# Fitting a nanobody to a bacterial antitoxin domain

How does a binder cover a surface where greasy side chains lie close to charged ones? Nonpolar groups gain from being hidden from water, while charges pay for burial unless they find a partner. That was the problem posed by a patch of helices and loop on an antitoxin Xre/MbcA/ParS-like toxin-binding domain-containing protein from Pseudomonadota.

The target sequence was: MATTIGLFDSVPKDAFQFGYGTDFDARKVSEALRLKKEDVSHLASVSVKSVRYDDAIPEQVRERLAEIANTMNLVAATFDGDVAKAATWFLTRNPLLGDVAPRDMIRLGRYERLRRFIINAMREREPQRYAA

The starting binder, a nanobody of 115 residues, was: EVQLVESGGGLVQTGDSLRLSCAASGSISGFFIMAWFRQAPGKQRELVARVTYSGRTYYADFAKVRFTISRDTAKQTVYLQMSSLRPEDTAVYYCAVGSLSARYWGQGTQVTVSS

A model of the two together, with the target as the first chain:
Amino acid sequence: MATTIGLFDSVPKDAFQFGYGTDFDARKVSEALRLKKEDVSHLASVSVKSVRYDDAIPEQVRERLAEIANTMNLVAATFDGDVAKAATWFLTRNPLLGDVAPRDMIRLGRYERLRRFIINAMREREPQRYAA
Amino acid sequence: EVQLVESGGGLVQTGDSLRLSCAASGSISGFFIMAWFRQAPGKQRELVARVTYSGRTYYADFAKVRFTISRDTAKQTVYLQMSSLRPEDTAVYYCAVGSLSARYWGQGTQVTVSS
């Protein structure tokens, strides 16, 4: 039994059905978090005019939304794959995050702090889960 | 059922130190965060600090220098060491336990910092 397998060492189940690789649906991620094009422009550091989700999607937009998608699927795993509960968690102000919703941390440039919070949560659960 | 009981609050003077404790009755295995919040009269409750099962900490900006959170996992207890207390630290301090969300809350302990 591996004693230190972290969740970022494995690909989470795609509970949200965002897709992978060429099948990745970046628009679905934006819609799940209710992100406007202006929000995507800021988080991917591209102009608003260049924000698009079709086969001409800018690489920066695709890469950023794919990373966020993986994080959303990690949270869904803590709710036993219940994507409605996971989506609600992202949209709801959270006292443990200073009364900011996770989606707002993403919009406002605090994604790495949110990601660390989520990864630490998974790491803390994983040893307890396998130690039994 | 988990019950959280805070203790250690009281009336102190500006500049004093105070140590708050919060013990959980009932098992909190499966919840990895213990946290302290505070609520001053007329204000919203705000996070002070949180600590994970393995000891990772996070502090609100106002708490970074003057407060230290720690936990004793065997006793299911979290502590908040507060130093250089100021009148604006006057509040009811609440303990919380959770994971991605706060699940259980204590009833709170009053801290009053005079003059």

All structures and outcomes here were computed rather than measured, with binding predicted from a model's score for the interface. Residues were numbered sequentially along each chain, without an antibody numbering scheme.

In the starting model, the binder's CDR3 loop set Leu100 among the target's Val75, Thr78, Trp89, Phe117 and Ala121. CDR2 gathered around target Glu124, CDR1 lay against the same helix, and the framework residues Phe37 and Trp105 met the target loop at Pro95. Each variant was made from the best design so far, the working design, and compared with it.

## 1. Threonine 52 to tyrosine

With threonine 52 changed to tyrosine in CDR2, the nanobody was predicted to bind more weakly. Threonine had both rested against target Glu124 and hydrogen-bonded to it. Tyrosine touched Glu124 and target Asn120 but lost the bond, suggesting that extra surface was a poor exchange for a well-placed hydroxyl. Thr52 stayed.

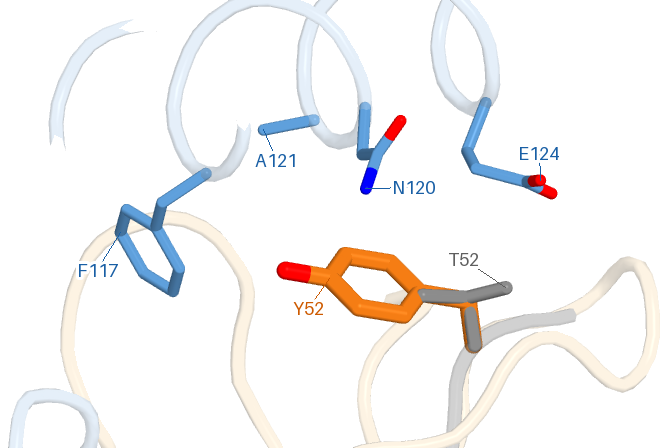
Threonine 52 to tyrosine is shown with the old side chain in gray, the new one in orange, and target Phe117, Asn120, Ala121 and Glu124 in blue. Throughout, dashed lines are the polar contacts of just the one model drawn; the discussion ignores those that don't recur across predictions.

## 2. Tyrosine 53 to histidine and serine 54 to asparagine

Two CDR2 mutations, tyrosine 53 to histidine and serine 54 to asparagine, were together predicted to diminish binding. Histidine settled against target Glu124, which tyrosine had only grazed. Asparagine kept serine's backbone and side-chain hydrogen bonds to that glutamate and added packing. These contacts did not explain the loss, and the pair was dropped.

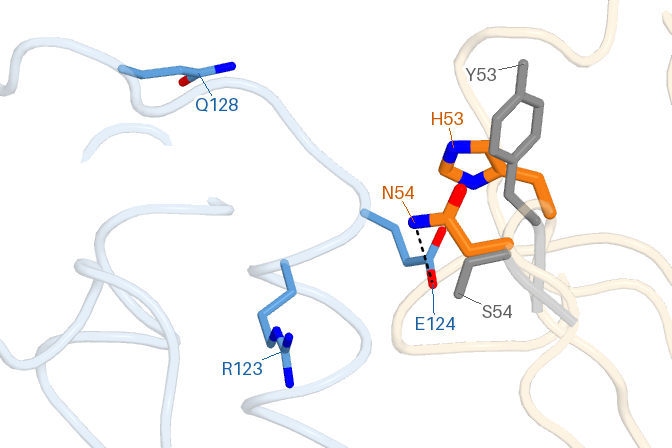
Tyrosine 53 to histidine and serine 54 to asparagine appear beside target Arg123, Glu124 and Gln128.

## 3. Alanine 102 to valine

Changing alanine 102 to valine in CDR3 was predicted to boost binding. Alanine had scarcely reached target Leu96, whereas valine packed against it, so its two extra methyl groups probably filled a small nonpolar gap. Elsewhere, binder Arg56 gained contact with target Arg123. This variant became the working design.

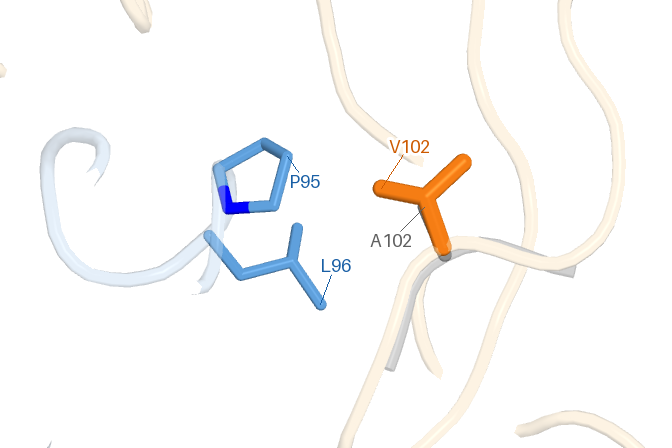
Alanine 102 to valine is drawn with target Pro95 and Leu96.

## 4. Phenylalanine 32 to valine

The variant carrying phenylalanine 32 to valine, in CDR1, was predicted to bind more tightly. Valine kept the ring's contacts with target Ala121 and Glu124 and added Arg125. Binder Leu100 now reached target Ile118, while binder Arg56 lost its contact with Arg123. A smaller side chain may have let the nanobody sit more snugly on the helix. Val32 was carried forward.

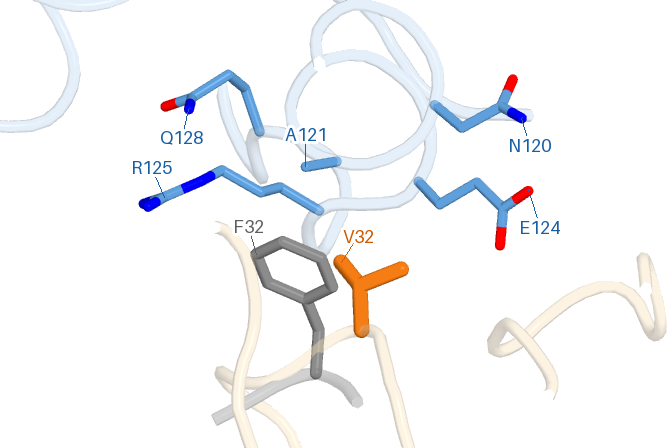
Phenylalanine 32 to valine is shown near target Ala121, Glu124 and Arg125.

## 5. Leucine 100 to glutamate

Mutating leucine 100 to glutamate in CDR3 gave a variant far inferior by the score. Leucine had nestled among target Val75, Thr78, Trp89, Phe117, Ile118 and Ala121. Glutamate kept the backbone hydrogen bonds to target Trp89 and Asn94 and formed a salt bridge with Arg125, but it packed only against Phe79 and Trp89. The ion pair apparently could not repay the lost packing and the cost of bringing a charge into a greasy pocket. Leu100 remained.

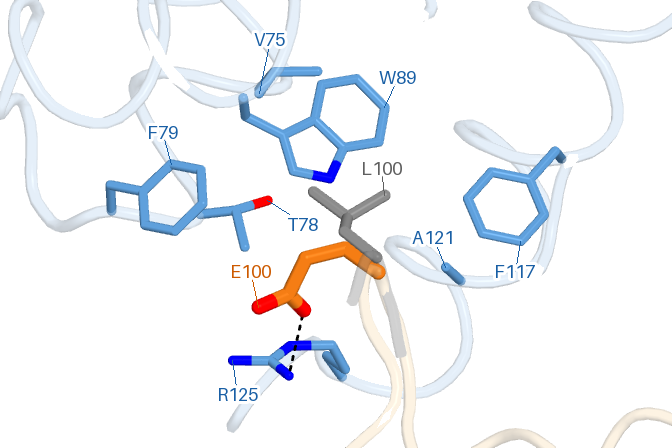
Leucine 100 to glutamate appears among target Val75, Thr78, Phe79, Trp89, Phe117, Ala121 and Arg125.

## 6. Tyrosine 53 to valine

Predicted binding was about the same after tyrosine 53 to valine. Both residues hydrogen-bonded to target Glu124 through the CDR2 backbone, an interaction that needs no aromatic ring, which probably explained the tolerance. The working design kept its tyrosine.

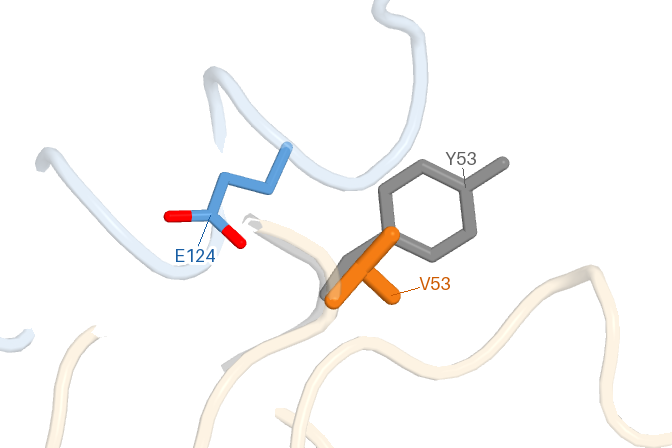
Tyrosine 53 to valine is drawn next to target Glu124.

## 7. Serine 54 to asparagine and valine 102 to leucine

A variant combining serine 54 to asparagine with valine 102 to leucine was predicted to bind far more weakly. In CDR2, asparagine held the backbone hydrogen bond to target Glu124 but this time lacked the side-chain one. In CDR3, leucine touched target Pro95 as well as Leu96. The missing bond, crowding at the target loop, or both could have been responsible. Neither mutation was kept.

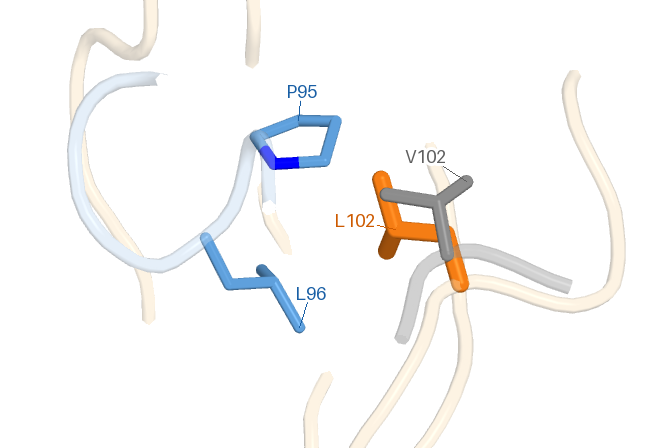
Valine 102 to leucine is shown against target Pro95 and Leu96.

## 8. Valine 102 to tryptophan

Valine 102 to tryptophan was predicted to diminish binding sharply. Valine had rested on target Leu96, but the model could not place this variant with confidence, so no new contacts could be read. A plausible inference was that the indole ring was too large for a space that suited valine. Val102 stayed.

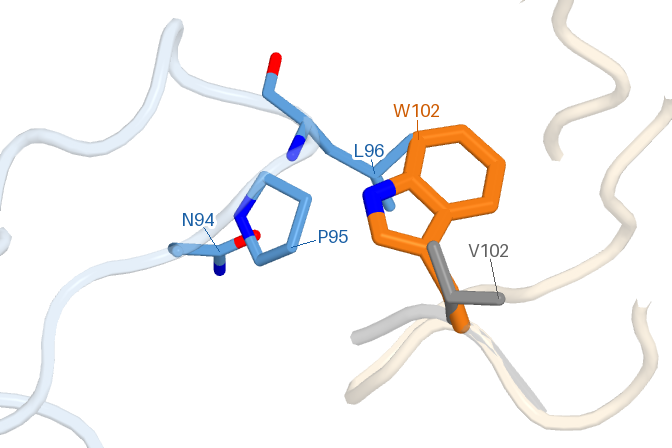
Valine 102 to tryptophan, laid onto the working design's pose, appears with target Asn94, Pro95 and Leu96.

## 9. Isoleucine 33 to valine and arginine 50 to valine

Isoleucine 33 to valine in CDR1, paired with arginine 50 to valine in CDR2, was inferior by the score. Both original side chains had lain against target Leu96 and Phe117, and arginine had hydrogen-bonded to the Leu96 backbone. The shorter valines lost that bond and no longer reached Phe117. Binder Arg56 also traded its salt bridge with target Glu124 for a hydrogen bond to Asn120. Lost reach probably mattered, though the two mutations could not be judged separately. Both were discarded.

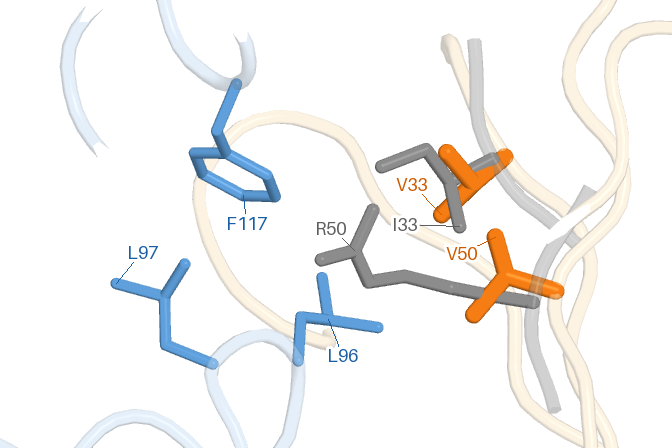
Isoleucine 33 to valine and arginine 50 to valine are drawn with target Leu96, Leu97 and Phe117.

## 10. Arginine 56 to methionine

Changing arginine 56 to methionine in CDR2 left predicted binding essentially unchanged. The salt bridge to target Glu124 gave way to packing against Asn120, and binder Leu100 lost touch with target Phe117 and Ala121. The bridge may have been worth little, as is common when water competes for both charges. Arg56 was retained.

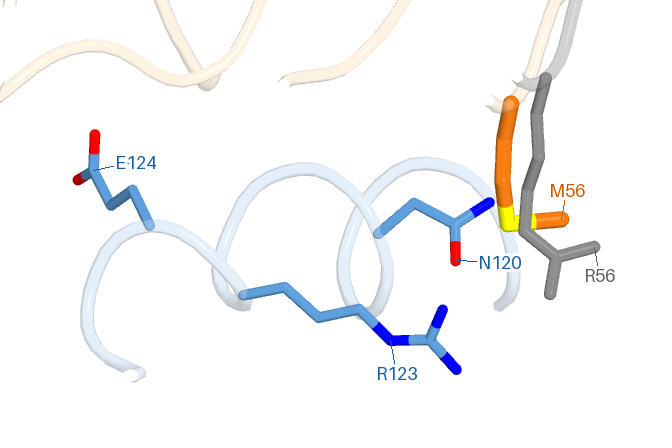
Arginine 56 to methionine is shown beside target Asn120, Arg123 and Glu124.

## 11. Valine 32 to alanine and serine 99 to tyrosine

With valine 32 to alanine and serine 99 to tyrosine, the variant was roughly level with the working design by the score. In CDR3, serine had only brushed the target, whereas tyrosine lay across its Thr78, Ala121, Met122 and Arg125. However, alanine in CDR1 gave up valine's contact with Arg125, and binder Leu100 lost target Ile118 and Ala121. Gains and losses may have cancelled, and the pair was not adopted.

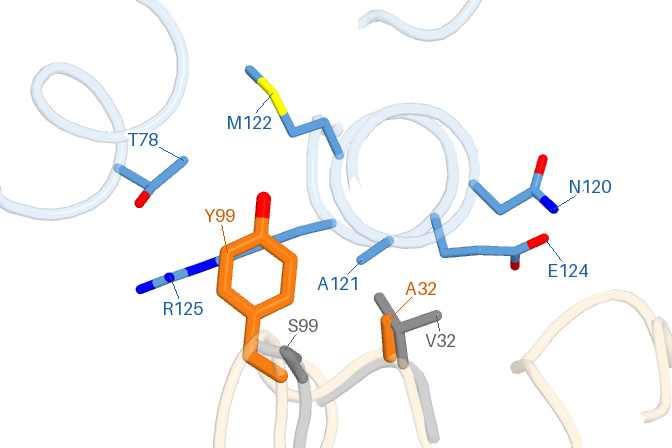
Valine 32 to alanine and serine 99 to tyrosine appear with target Thr78, Ala121, Met122, Glu124 and Arg125.

## 12. Serine 54 to threonine and valine 102 to glutamate

The nanobody was predicted to bind much more weakly with serine 54 to threonine and valine 102 to glutamate. Serine had hydrogen-bonded to target Glu124 and valine had covered target Leu96, but the variant had no reliable placement to compare. A charge beside that leucine would probably be costly, and threonine's added methyl might have disturbed CDR2. Both mutations were set aside.

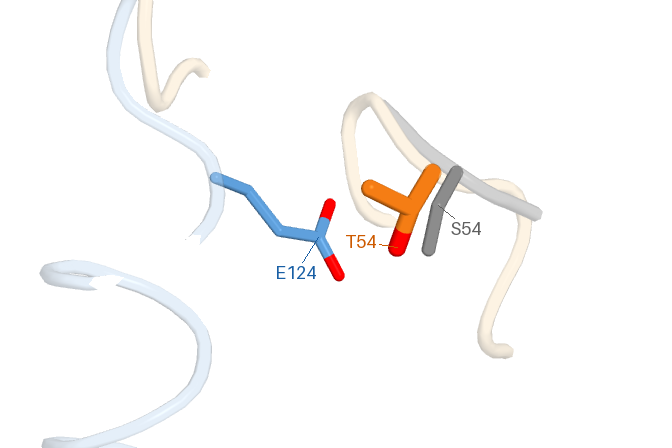
Serine 54 to threonine, superimposed on the working design's pose, is shown near target Glu124.

## 13. Alanine 35 to proline

Alanine 35 to proline, at the end of CDR1, was predicted to diminish binding. Proline made fuller contact with target Leu96 than alanine had, so the contacts did not account for the result. Proline lacks an amide hydrogen and restricts the backbone, and it may have strained the nanobody's own strand. Ala35 stayed.

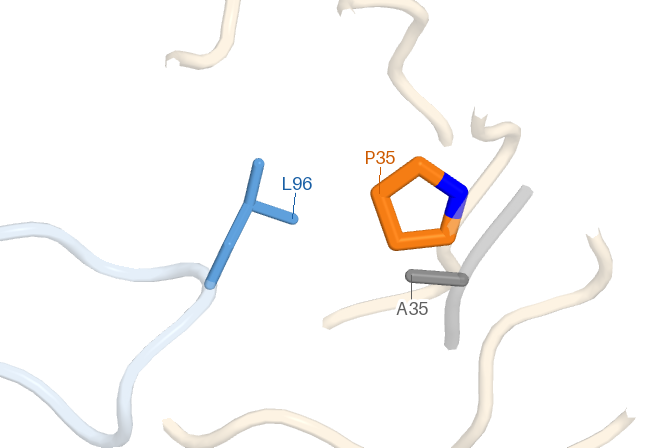
Alanine 35 to proline is drawn beside target Leu96.

## 14. Isoleucine 33 to arginine and serine 99 to phenylalanine

Together, isoleucine 33 to arginine and serine 99 to phenylalanine were predicted to boost binding. In CDR1, arginine lost isoleucine's contact with target Leu96 but still lay along Phe117 and added a hydrogen bond to its backbone, a job suited to a long nonpolar stem with a polar tip. In CDR3, phenylalanine covered target Thr78, Ala121, Met122 and Arg125, a surface that serine had left largely untouched.

The backbone of binder Gly30 also gained a hydrogen bond to target Arg125, while binder Leu100 lost contact with Ala121. Neither mutation was tested alone, so the credit belonged to the pair, and both entered the working design.

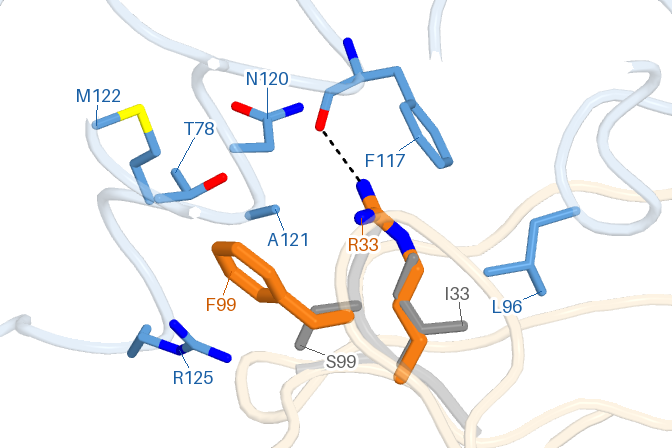
Isoleucine 33 to arginine and serine 99 to phenylalanine are shown among target Thr78, Leu96, Phe117, Ala121, Met122 and Arg125.

## 15. Tyrosine 53 to histidine

On its own, tyrosine 53 to histidine made little difference to predicted binding. Histidine lost tyrosine's packing against target Glu124 but preserved the backbone hydrogen bond. This hinted that Asn54 had caused the loss in variant 2, although the surrounding design had since changed. Tyr53 was kept.

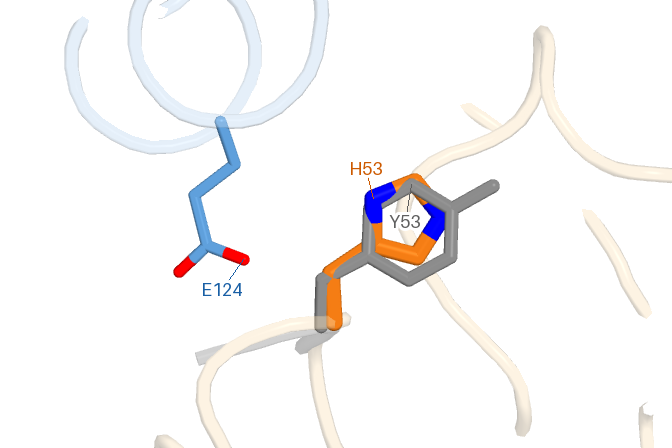
Tyrosine 53 to histidine appears next to target Glu124.

## The final design and what the target wanted

The best design was variant 14, which was far superior to the start by the score and had a confidently modelled interface. It carried phenylalanine 32 to valine, isoleucine 33 to arginine, serine 99 to phenylalanine and alanine 102 to valine.

Its sequence was: EVQLVESGGGLVQTGDSLRLSCAASGSISGFVRMAWFRQAPGKQRELVARVTYSGRTYYADFAKVRFTISRDTAKQTVYLQMSSLRPEDTAVYYCAVGFLSVRYWGQGTQVTVSS

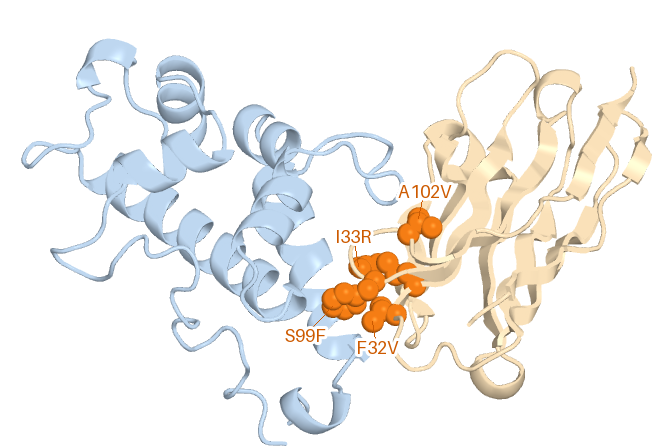
The whole final complex is shown with the target in pale blue, the binder in pale orange, and the side chains that differ from the start as orange spheres.

The predictions favored nonpolar side chains sized to their places: binder Leu100 in the pocket by target Trp89 and Phe117, binder Val102 against target Leu96, and a compact Val32 against the helix. They also favored binder Phe99 and Arg33 as a pair, with the ring spanning target Thr78 and Met122 and the arginine reaching the Phe117 backbone. Binder Arg50, Phe37 and Trp105 held the target loop, though none was tested alone.

Around target Glu124, the predictions favored the small hydroxyl side chains of binder Thr52 and, less certainly, Ser54, while positions 53 and 56 tolerated the replacements tried. They disfavored a negative charge at binder position 100, a large ring at 52 or 102, proline at 35, and shortening 33 and 50 together. Leucine and glutamate at 102 were also suspect, though each came with a mutation at 54.